User: The target is a Cro/C1-type HTH DNA-binding domain-containing protein from Butyrivibrio, possibly just one domain of it.

Target sequence: MNVGEKIGYYAKQKKVTLRRLASESGINYNTLYAIVSRNSNRVSDENIKSIAKVLGIPAEDLETDTPLREVAELSDAELKLSATINSIVGLSTGKDKEDKLYLINSFLEAQSALISDCYNAMKR

Starting antibody Fv: VH: EVQLQQSGAELVRPGASVKLSCKASGYTFTSYNMHWVKQTPVHGLEWIGAIITRFLLTVYNQKFKGKATLTADISSTTAYMELRSLTSEDSAVYFCISINPNGSIDYWGQGTTLTVSS VL: DIVMTQSPSSLAVSAGEKVTLSCKSSQSVYDDEYDEDFLAWYQQKPGLSPTLLIYWAFTLKSGVPDRFTGSGSGTDFTLTITSVQAEDLAVYYCKQDYGDLTFGGGTKLEIK

Predicted complex (target, then binder):
């Protein structure tokens, strides 16, 4: 896969729209659309770094010769769990934020067997 | 021979939803991007969105986000467009268009007429 | 969005006459990786789907008569028909696909 193809692949896997990717990376939307829709191999190093940062992957993962990461192997259960954890953490606001985060962390530690199962599913 | 065969004309009531289909044949489905376009006398040809079929990555015109949902089934080489919460302004001819990445080749479906009437 | 503006909106000419249709984009549709303007011209006859005449601003699609000529670059584009035939009765659209697809408003060509 070339750079444009990899951007399309990771945008799909990370559930990031091209409009959001363009906005958060500071790249003109039409430029990003052209890169992905036409499988562009001519993407500046600056744009590669900005896109990779928004996607949450190393910039080298977008380079043509780099193999695709195992991120594509995340199960539906793993994705749902990640979203649930983010939602629960998002409840931690206000003066007692640190106490709320402590309680969340204590709950997750008590669920260590479930967390271990999720890590095993992520390796597939 | 390349063909994009669209589903037949639809007559529907306001508030309903409709799902239009576009069956592709005669070419490698995942090598071309599938676009959808609305045609009315008032607005001419308006792009609704596309599916980058290699990744099933959807792109929408912001005007149609929330109105249209684009999907595709690679195994049946069929693209779909669902239009929700229909109003009379959704009455139009809808085309599917398969366009290769460099824009040098395209194929148009025959069009599907949608009429939204009480 | 890249706005496409066509002129005239309509015209009527006699068979054999030369016509020139204008299409202007609100920003460049040039892709430097391809070294091409991503500008296409379409013909839509009554009751039919549009058909591709020209892509990359001036490249004639196979099977299209050579009386059709595309020209221009960047933001200003022209479709020329050097000797209009009766079968050229149609609406002509320009389209860009550098970014999200956008179409011009069309030019209706009538033959007297």
């Amino acid at each position: 896969m070339n750079v444009g193809e990899k951007i399309g692949y990771y945008a799909k896997q990370k559930k990031v729209t091209l409009r959001r990717l363009a906005s958060e990376s500071g790249i003109n939307y039409n430029t990003l659309y052209a890169i992905v829709s036409r499988n562009s191999n001519r993407v500046s190093d600056e744009n590669i770094k900005s896109i990779a940062k928004v996607l949450g992957i190393p910039a080298e993962d977008l380079e043509t010769d780099t193999p695709l990461r195992e991120v594509a192997e995340l199960s539906d259960a793993e994705l749902k769990l990640s979203a649930t954890i983010n939602s629960i953490v998002g409840l931690s606001t206000g003066k007692d934020k640190e106490d709320k985060l402590y309680l969340i962390n204590s709950f997750l530690e008590a669920q260590s067997a479930l967390i271990s199962d999720c890590y095993n599913a992520m390796k597939r | 021979e390349v063909q994009l065969q669209q589903s037949g004309a639809e007559l529907v009531r306001p508030g309903a939803s409709v799902k239009l289909s576009c069956k592709a044949s005669g070419y490698t489905f995942t090598s071309y991007n599938m676009h959808w376009v609305k045609q009315t006398p008032v607005h001419g040809l308006e792009w609704i969105g596309a599916i980058i079929t290699r990744f099933l990555l959807t792109v929408y015109n912001q005007k149609f986000k929330g109105k249209a949902t684009l999907t595709a089934d690679i195994s049946s080489t069929t693209a779909y467009m669902e239009l929700r919460s229909l109003t009379s302004e959704d009455s139009a001819v809808y085309f599917c268009i398969s366009i290769n990445p460099n824009g040098s080749i395209d194929y148009w479906g025959q069009g599907t007429t949608l009429t939204v009437s009480s | 969005d890249i706005v496409m503006t066509q002129s005239p909106s309509s015209l009527a000419v006699s068979a054999g006459e030369k016509v020139t249709l204008s299409c202007k984009s609100s920003q460049s549709v040039y892709d430097d990786e391809y070294d091409e303007d991503f500008l296409a011209w379409y013909q839509q006859k009554p009751g039919l789907s549009p058909t591709l005449l020209i892509y990359w601003a001036f490249t004639l699609k196979s099977g299209v008569p050579d009386r059709f000529t595309g020209s221009g670059s960047g933001t200003d584009f022209t479709l020329t028909i050097t000797s209009v035939q009766a079968e050229d009765l149609a609406v002509y659209y320009c389209k860009q696909d550098y970014g999200d697809l956008t179409f011009g408003g069309g030019t209706k060509l009538e033959i007297k």

All structures and binding effects here are computed rather than measured.

Numbering each chain sequentially, with H: for heavy, L: for light and no prefix for the target, what happens in a trial of H:Val59 to Leu and L:Phe38 to Thr?

Reply: Predicted affinity is lower, so the starting design remains the reference. In CDR-H2, H:Leu59 keeps the Tyr33 contact and reaches Leu18, but H:Leu57 loses Leu18. In CDR-L1, the phenylalanine lay against Arg38, which the small threonine hardly reaches. Losing that ring may be the cost, despite a new salt bridge from L:Asp97 to Arg38.

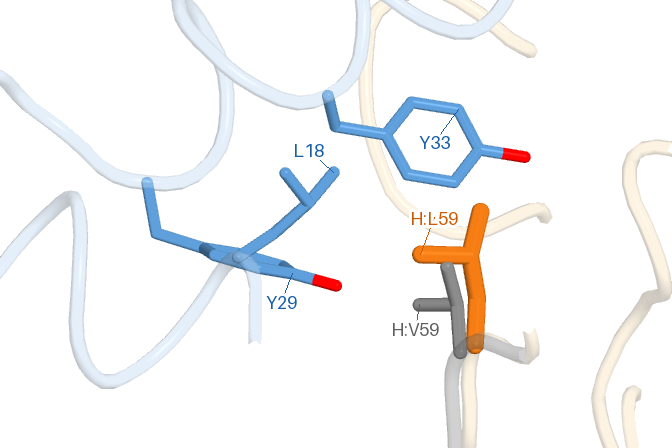
H:Val59 to Leu near Leu18, Tyr29 and Tyr33, with the old side chain gray, the new one orange and target residues blue. The close-ups each come from a single predicted structure, whose polar contacts are dashed; the text goes by what most predictions agree on, which may be fewer bonds.

User: What about H:Leu57 to Ile with L:Tyr34 to Gln?

Reply: Predicted binding is essentially unchanged, and the reference stays. H:Ile57 still rests against Lys12 and Leu18 and adds Gly8. In CDR-L1, glutamine gives up the tyrosine's packing and backbone hydrogen bond with Arg38. Either those contacts matter little or the isoleucine compensates.

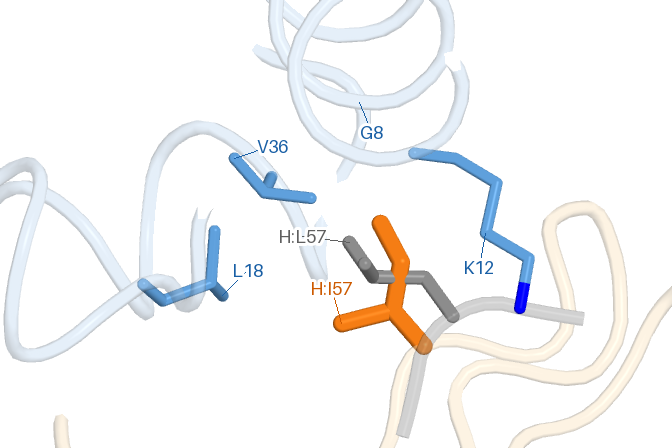
H:Leu57 to Ile, with Gly8, Lys12, Leu18 and Val36.

User: And H:Ile52 to Arg with L:Tyr34 to Met?

Reply: The prediction is about level, so neither is kept. In CDR-H2, H:Arg52 retains the packing on Val36 and Ser37 and adds hydrogen bonds to their backbones and to Asn39. Methionine, however, only grazes Arg38, and contacts with Gly8, Arg19 and Arg42 drop out elsewhere. Gains and losses may cancel.

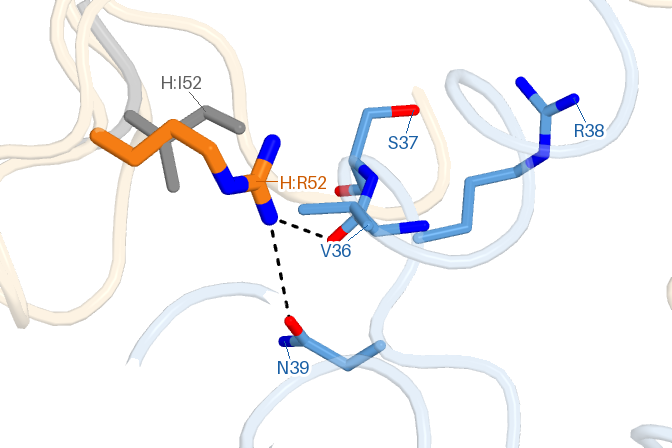
H:Ile52 to Arg, with Val36, Ser37, Arg38 and Asn39.

User: How do H:His35 to Trp and L:Glu33 to Trp fare?

Reply: They come out far behind in the prediction and are dropped. H:His35, in CDR-H1, only brushed Tyr33, whereas L:Glu33, in CDR-L1, hydrogen-bonded to Ser40 and the Asn41 backbone and lay against Arg42. The variant has no reliable modelled placement, so its contacts cannot explain the result.

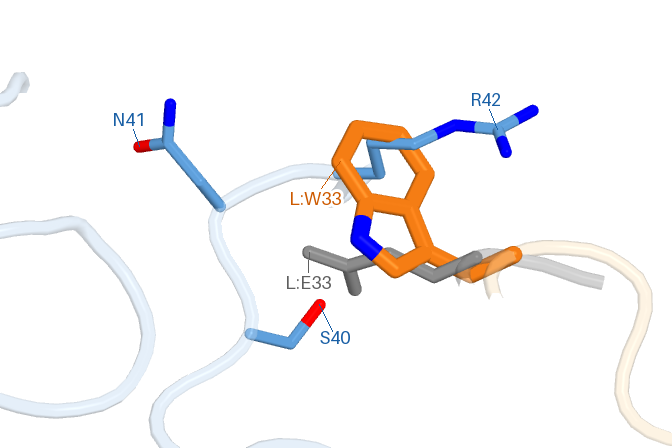
L:Glu33 to Trp laid onto the earlier design's pose, with Ser40, Asn41 and Arg42.

User: What of H:Leu56 to Lys with L:Glu33 to His?

Reply: Predicted binding is much weaker, and the reference holds. H:Leu56, in CDR-H2, bonded to Lys12 through its backbone. Lysine there could repel Lys12, while histidine removes a negative charge near Arg42. Both are guesses, since the new arrangement is uncertain.

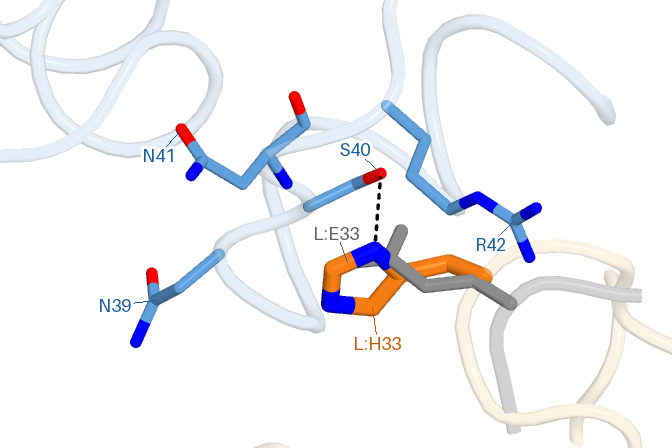
L:Glu33 to His, with Asn39, Ser40, Asn41 and Arg42.

User: Suppose H:Leu56 to Phe comes with L:Asp31 to Asn?

Reply: That pair falls behind in the prediction and is discarded. H:Phe56 preserves the backbone bond to Lys12, but neutral L:Asn31 loses CDR-L1's salt bridge to Arg38. That arginine also loses L:Tyr98's backbone bond, while gaining one from H:Pro101 and a salt bridge from L:Asp97. The new partners may not make up for the original aspartate.

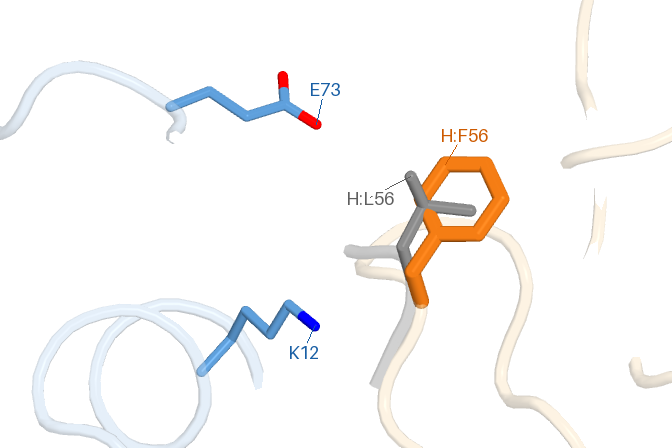
H:Leu56 to Phe, with Lys12 and Glu73.

User: What does a trial of H:His35 to Tyr and H:Arg54 to His give?

Reply: Far lower predicted affinity, leaving the reference in place. H:Arg54, in CDR-H2, formed a salt bridge with Glu5, which a shorter, mostly neutral histidine is unlikely to match. Position H:35 may also lack room for a larger ring. With no dependable model of this complex, neither idea can be checked.

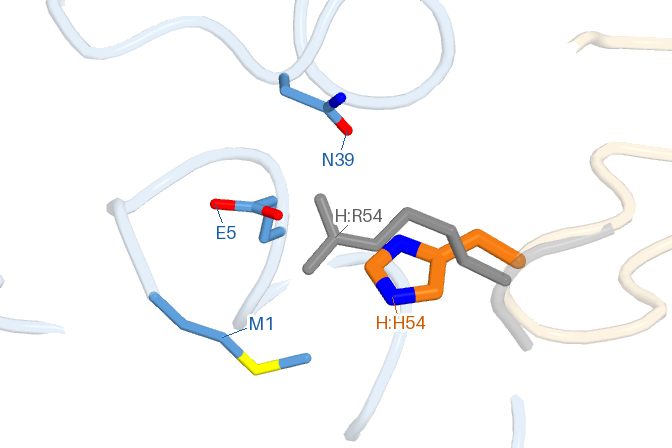
H:Arg54 to His, with Met1, Glu5 and Asn39.

User: And H:Phe55 to Met with L:Tyr98 to Leu?

Reply: Predicted affinity stays about the same, so the reference does too. In CDR-H2, methionine covers Glu5, Gly8 and Tyr9, losing only Met1. In CDR-L3, leucine keeps the bond to Arg38, which comes from the binder's backbone. Neither ring seems essential, even though CDR-L1 sheds hydrogen bonds to Asn41 and Arg38.

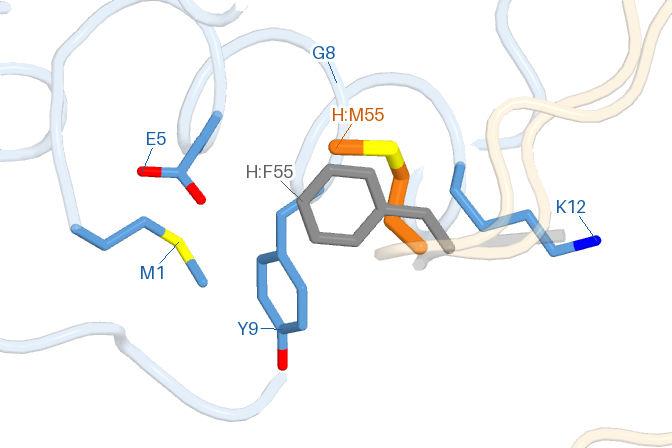
H:Phe55 to Met, with Met1, Glu5, Gly8, Tyr9 and Lys12.

User: How about H:Asn33 to His with L:Phe38 to Tyr?

Reply: Predicted binding is stronger, and this becomes the reference. In CDR-H1, histidine keeps asparagine's hydrogen bond to the Ser37 backbone and also packs against that residue, although H:Ile52 slips off Val36. Tyrosine maintains a ring against Arg38, whose flat, charged group suits aromatic partners. Either substitution, or both, could be responsible.

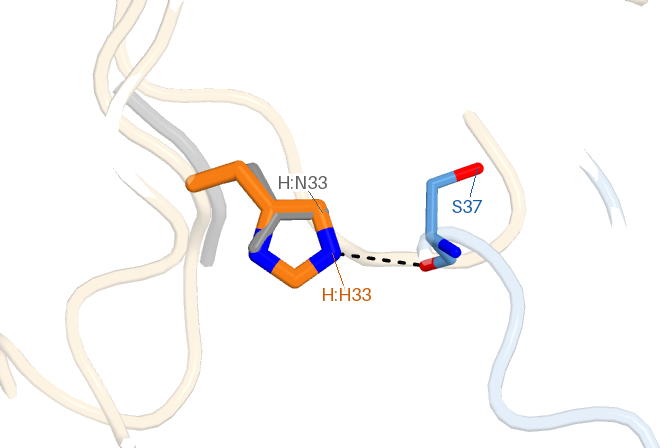
H:Asn33 to His beside Ser37.

User: From there, what do L:Glu33 to Tyr and L:Asp100 to Glu do?

Reply: They lower predicted affinity and are not kept. In CDR-L3, L:Glu100 preserves the Arg19 salt bridge and Tyr29 contacts and adds Tyr33, though framework H:Tyr60 loses its backbone bond to Arg19. L:Tyr33 still leans on Arg42 but forfeits the glutamate's hydrogen bonds to the Ser40–Arg42 loop, which seems the likelier cause.

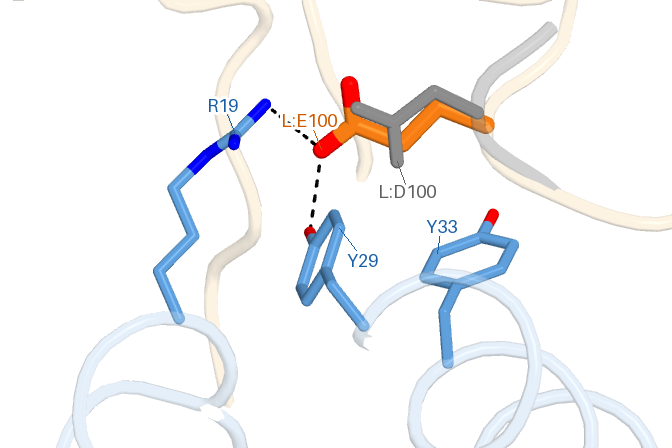
L:Asp100 to Glu, with Arg19, Tyr29 and Tyr33.

User: And H:Arg54 to Thr with L:Glu33 to Thr?

Reply: Predicted binding is far weaker, so the reference stands. H:Thr54 loses the Glu5 salt bridge and finds no lasting partner, and H:Phe55 leaves Gly8. L:Thr33 holds Arg42 but no longer Ser40 or Asn41. Threonine is probably too short, and lacks the charge, to replace either residue.

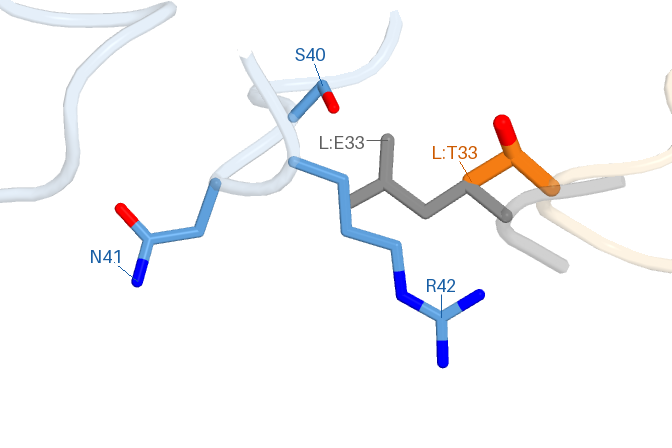
L:Glu33 to Thr, with Ser40, Asn41 and Arg42.

User: What about H:Ile52 to Phe with H:Phe55 to Ile?

Reply: This design comes out ahead in the prediction and is the new reference. H:Ile52 had only slight contact with Val36 and Ser37; phenylalanine packs against both and reaches Tyr33. H:Ile55 retains Gly8 and Tyr9 but releases Met1 and Glu5. H:Arg54 now packs against Glu5, while H:Tyr60 loses its Arg19 bond. The ring may fill more useful space at H:52, though neither substitution is tested alone.

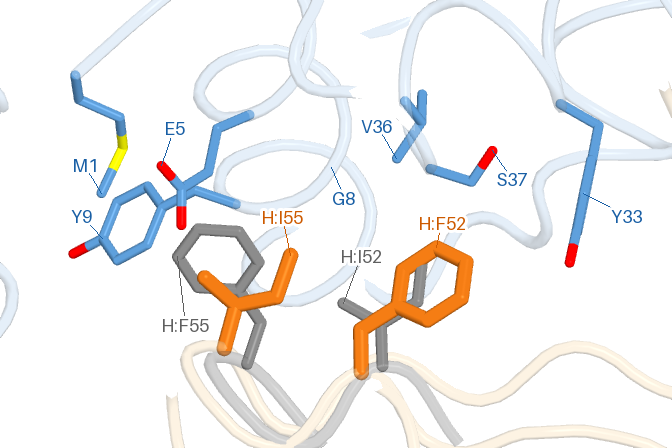
H:Phe55 to Ile and H:Ile52 to Phe, with Gly8, Tyr9, Tyr33, Val36 and Ser37 among the target residues.

User: What follows from H:Leu56 to Gly and L:Asp100 to Pro?

Reply: Predicted affinity is higher, and both join the reference. Glycine loses the backbone bond to Lys12. Proline gives up the Arg19 salt bridge and Tyr29 hydrogen bond, but sits against both Tyr29 and Tyr33. Its nonpolar ring may suit these aromatics, and glycine may relax CDR-H2, but the contacts alone do not clearly explain the gain.

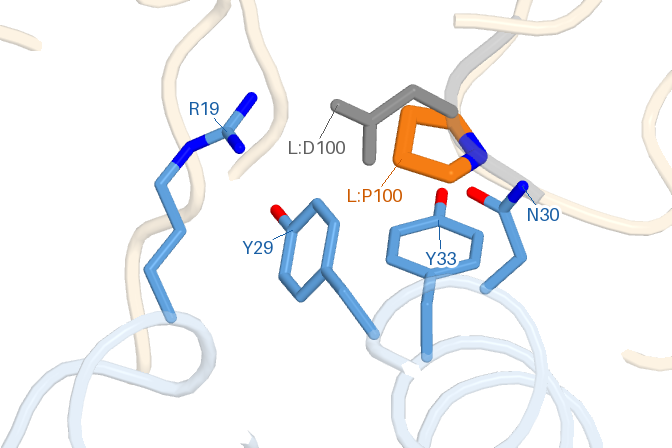
L:Asp100 to Pro, with Arg19, Tyr29, Asn30 and Tyr33.

User: And L:Gly99 to Thr with L:Pro100 to Thr?

Reply: Predicted binding is weaker, so both are left out. Where glycine only skimmed Asn30 and Tyr33, L:Thr99 packs against Asn30 and bonds to its backbone. H:Trp47 gains Tyr33, and H:Tyr60 regains Arg19. However, L:Thr100 loses Tyr29, L:Ile2 loses Asn30, and L:Tyr98 loses Asn30 and Ala34. The glycine–proline pair may shape CDR-L3 to fit this helix better.

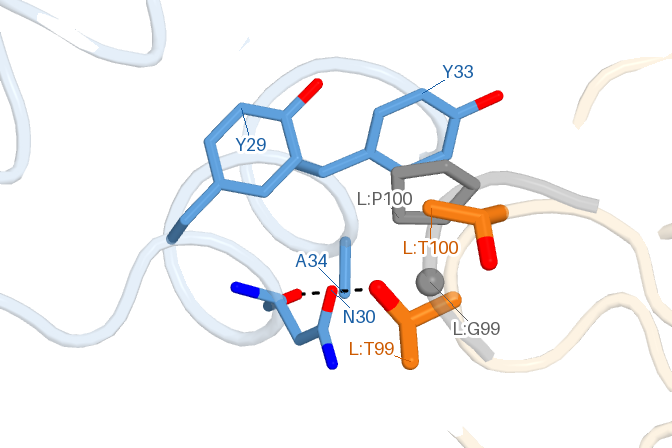
L:Pro100 to Thr and L:Gly99 to Thr, with Tyr29, Asn30, Tyr33 and Ala34.

User: Which design is best overall?

Reply: The one carrying H:Asn33 to His, H:Ile52 to Phe, H:Phe55 to Ile, H:Leu56 to Gly, L:Phe38 to Tyr and L:Asp100 to Pro. Its predicted affinity is far higher than the starting design's, and its interface is modelled with confidence.

Its sequence: VH: EVQLQQSGAELVRPGASVKLSCKASGYTFTSYHMHWVKQTPVHGLEWIGAIFTRIGLTVYNQKFKGKATLTADISSTTAYMELRSLTSEDSAVYFCISINPNGSIDYWGQGTTLTVSS VL: DIVMTQSPSSLAVSAGEKVTLSCKSSQSVYDDEYDEDYLAWYQQKPGLSPTLLIYWAFTLKSGVPDRFTGSGSGTDFTLTITSVQAEDLAVYYCKQDYGPLTFGGGTKLEIK

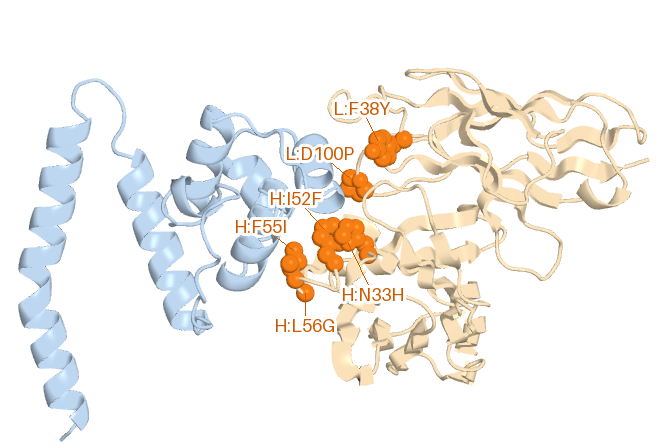
The whole final complex, with the target pale blue, the binder pale orange and side chains that differ from the start as orange spheres.

User: So what does this target want from a binder?

Reply: The predictions favor well-placed charges alongside close packing, though paired substitutions leave individual credit uncertain. They favor arginine at H:54 for Glu5, glutamate at L:33 for the Ser40–Arg42 loop, and aspartate at L:31 with an aromatic at L:38 for Arg38.

Along the helices, they favor histidine at H:33 against Ser37, phenylalanine at H:52 over Tyr33, Val36 and Ser37, and glycine–proline at L:99–100 beside Tyr29 and Tyr33. Nonpolar side chains at H:55, H:57 and H:59 cover Gly8, Tyr9 and Leu18, with glycine at H:56. L:34 and L:98 appear more tolerant.

They argue against replacing L:Glu33, H:Arg54 or L:Asp31, shrinking the ring at L:38 to threonine, or putting larger rings at H:35. Extra hydrogen bonds bring no assured gain in predicted binding when neighboring contacts are lost.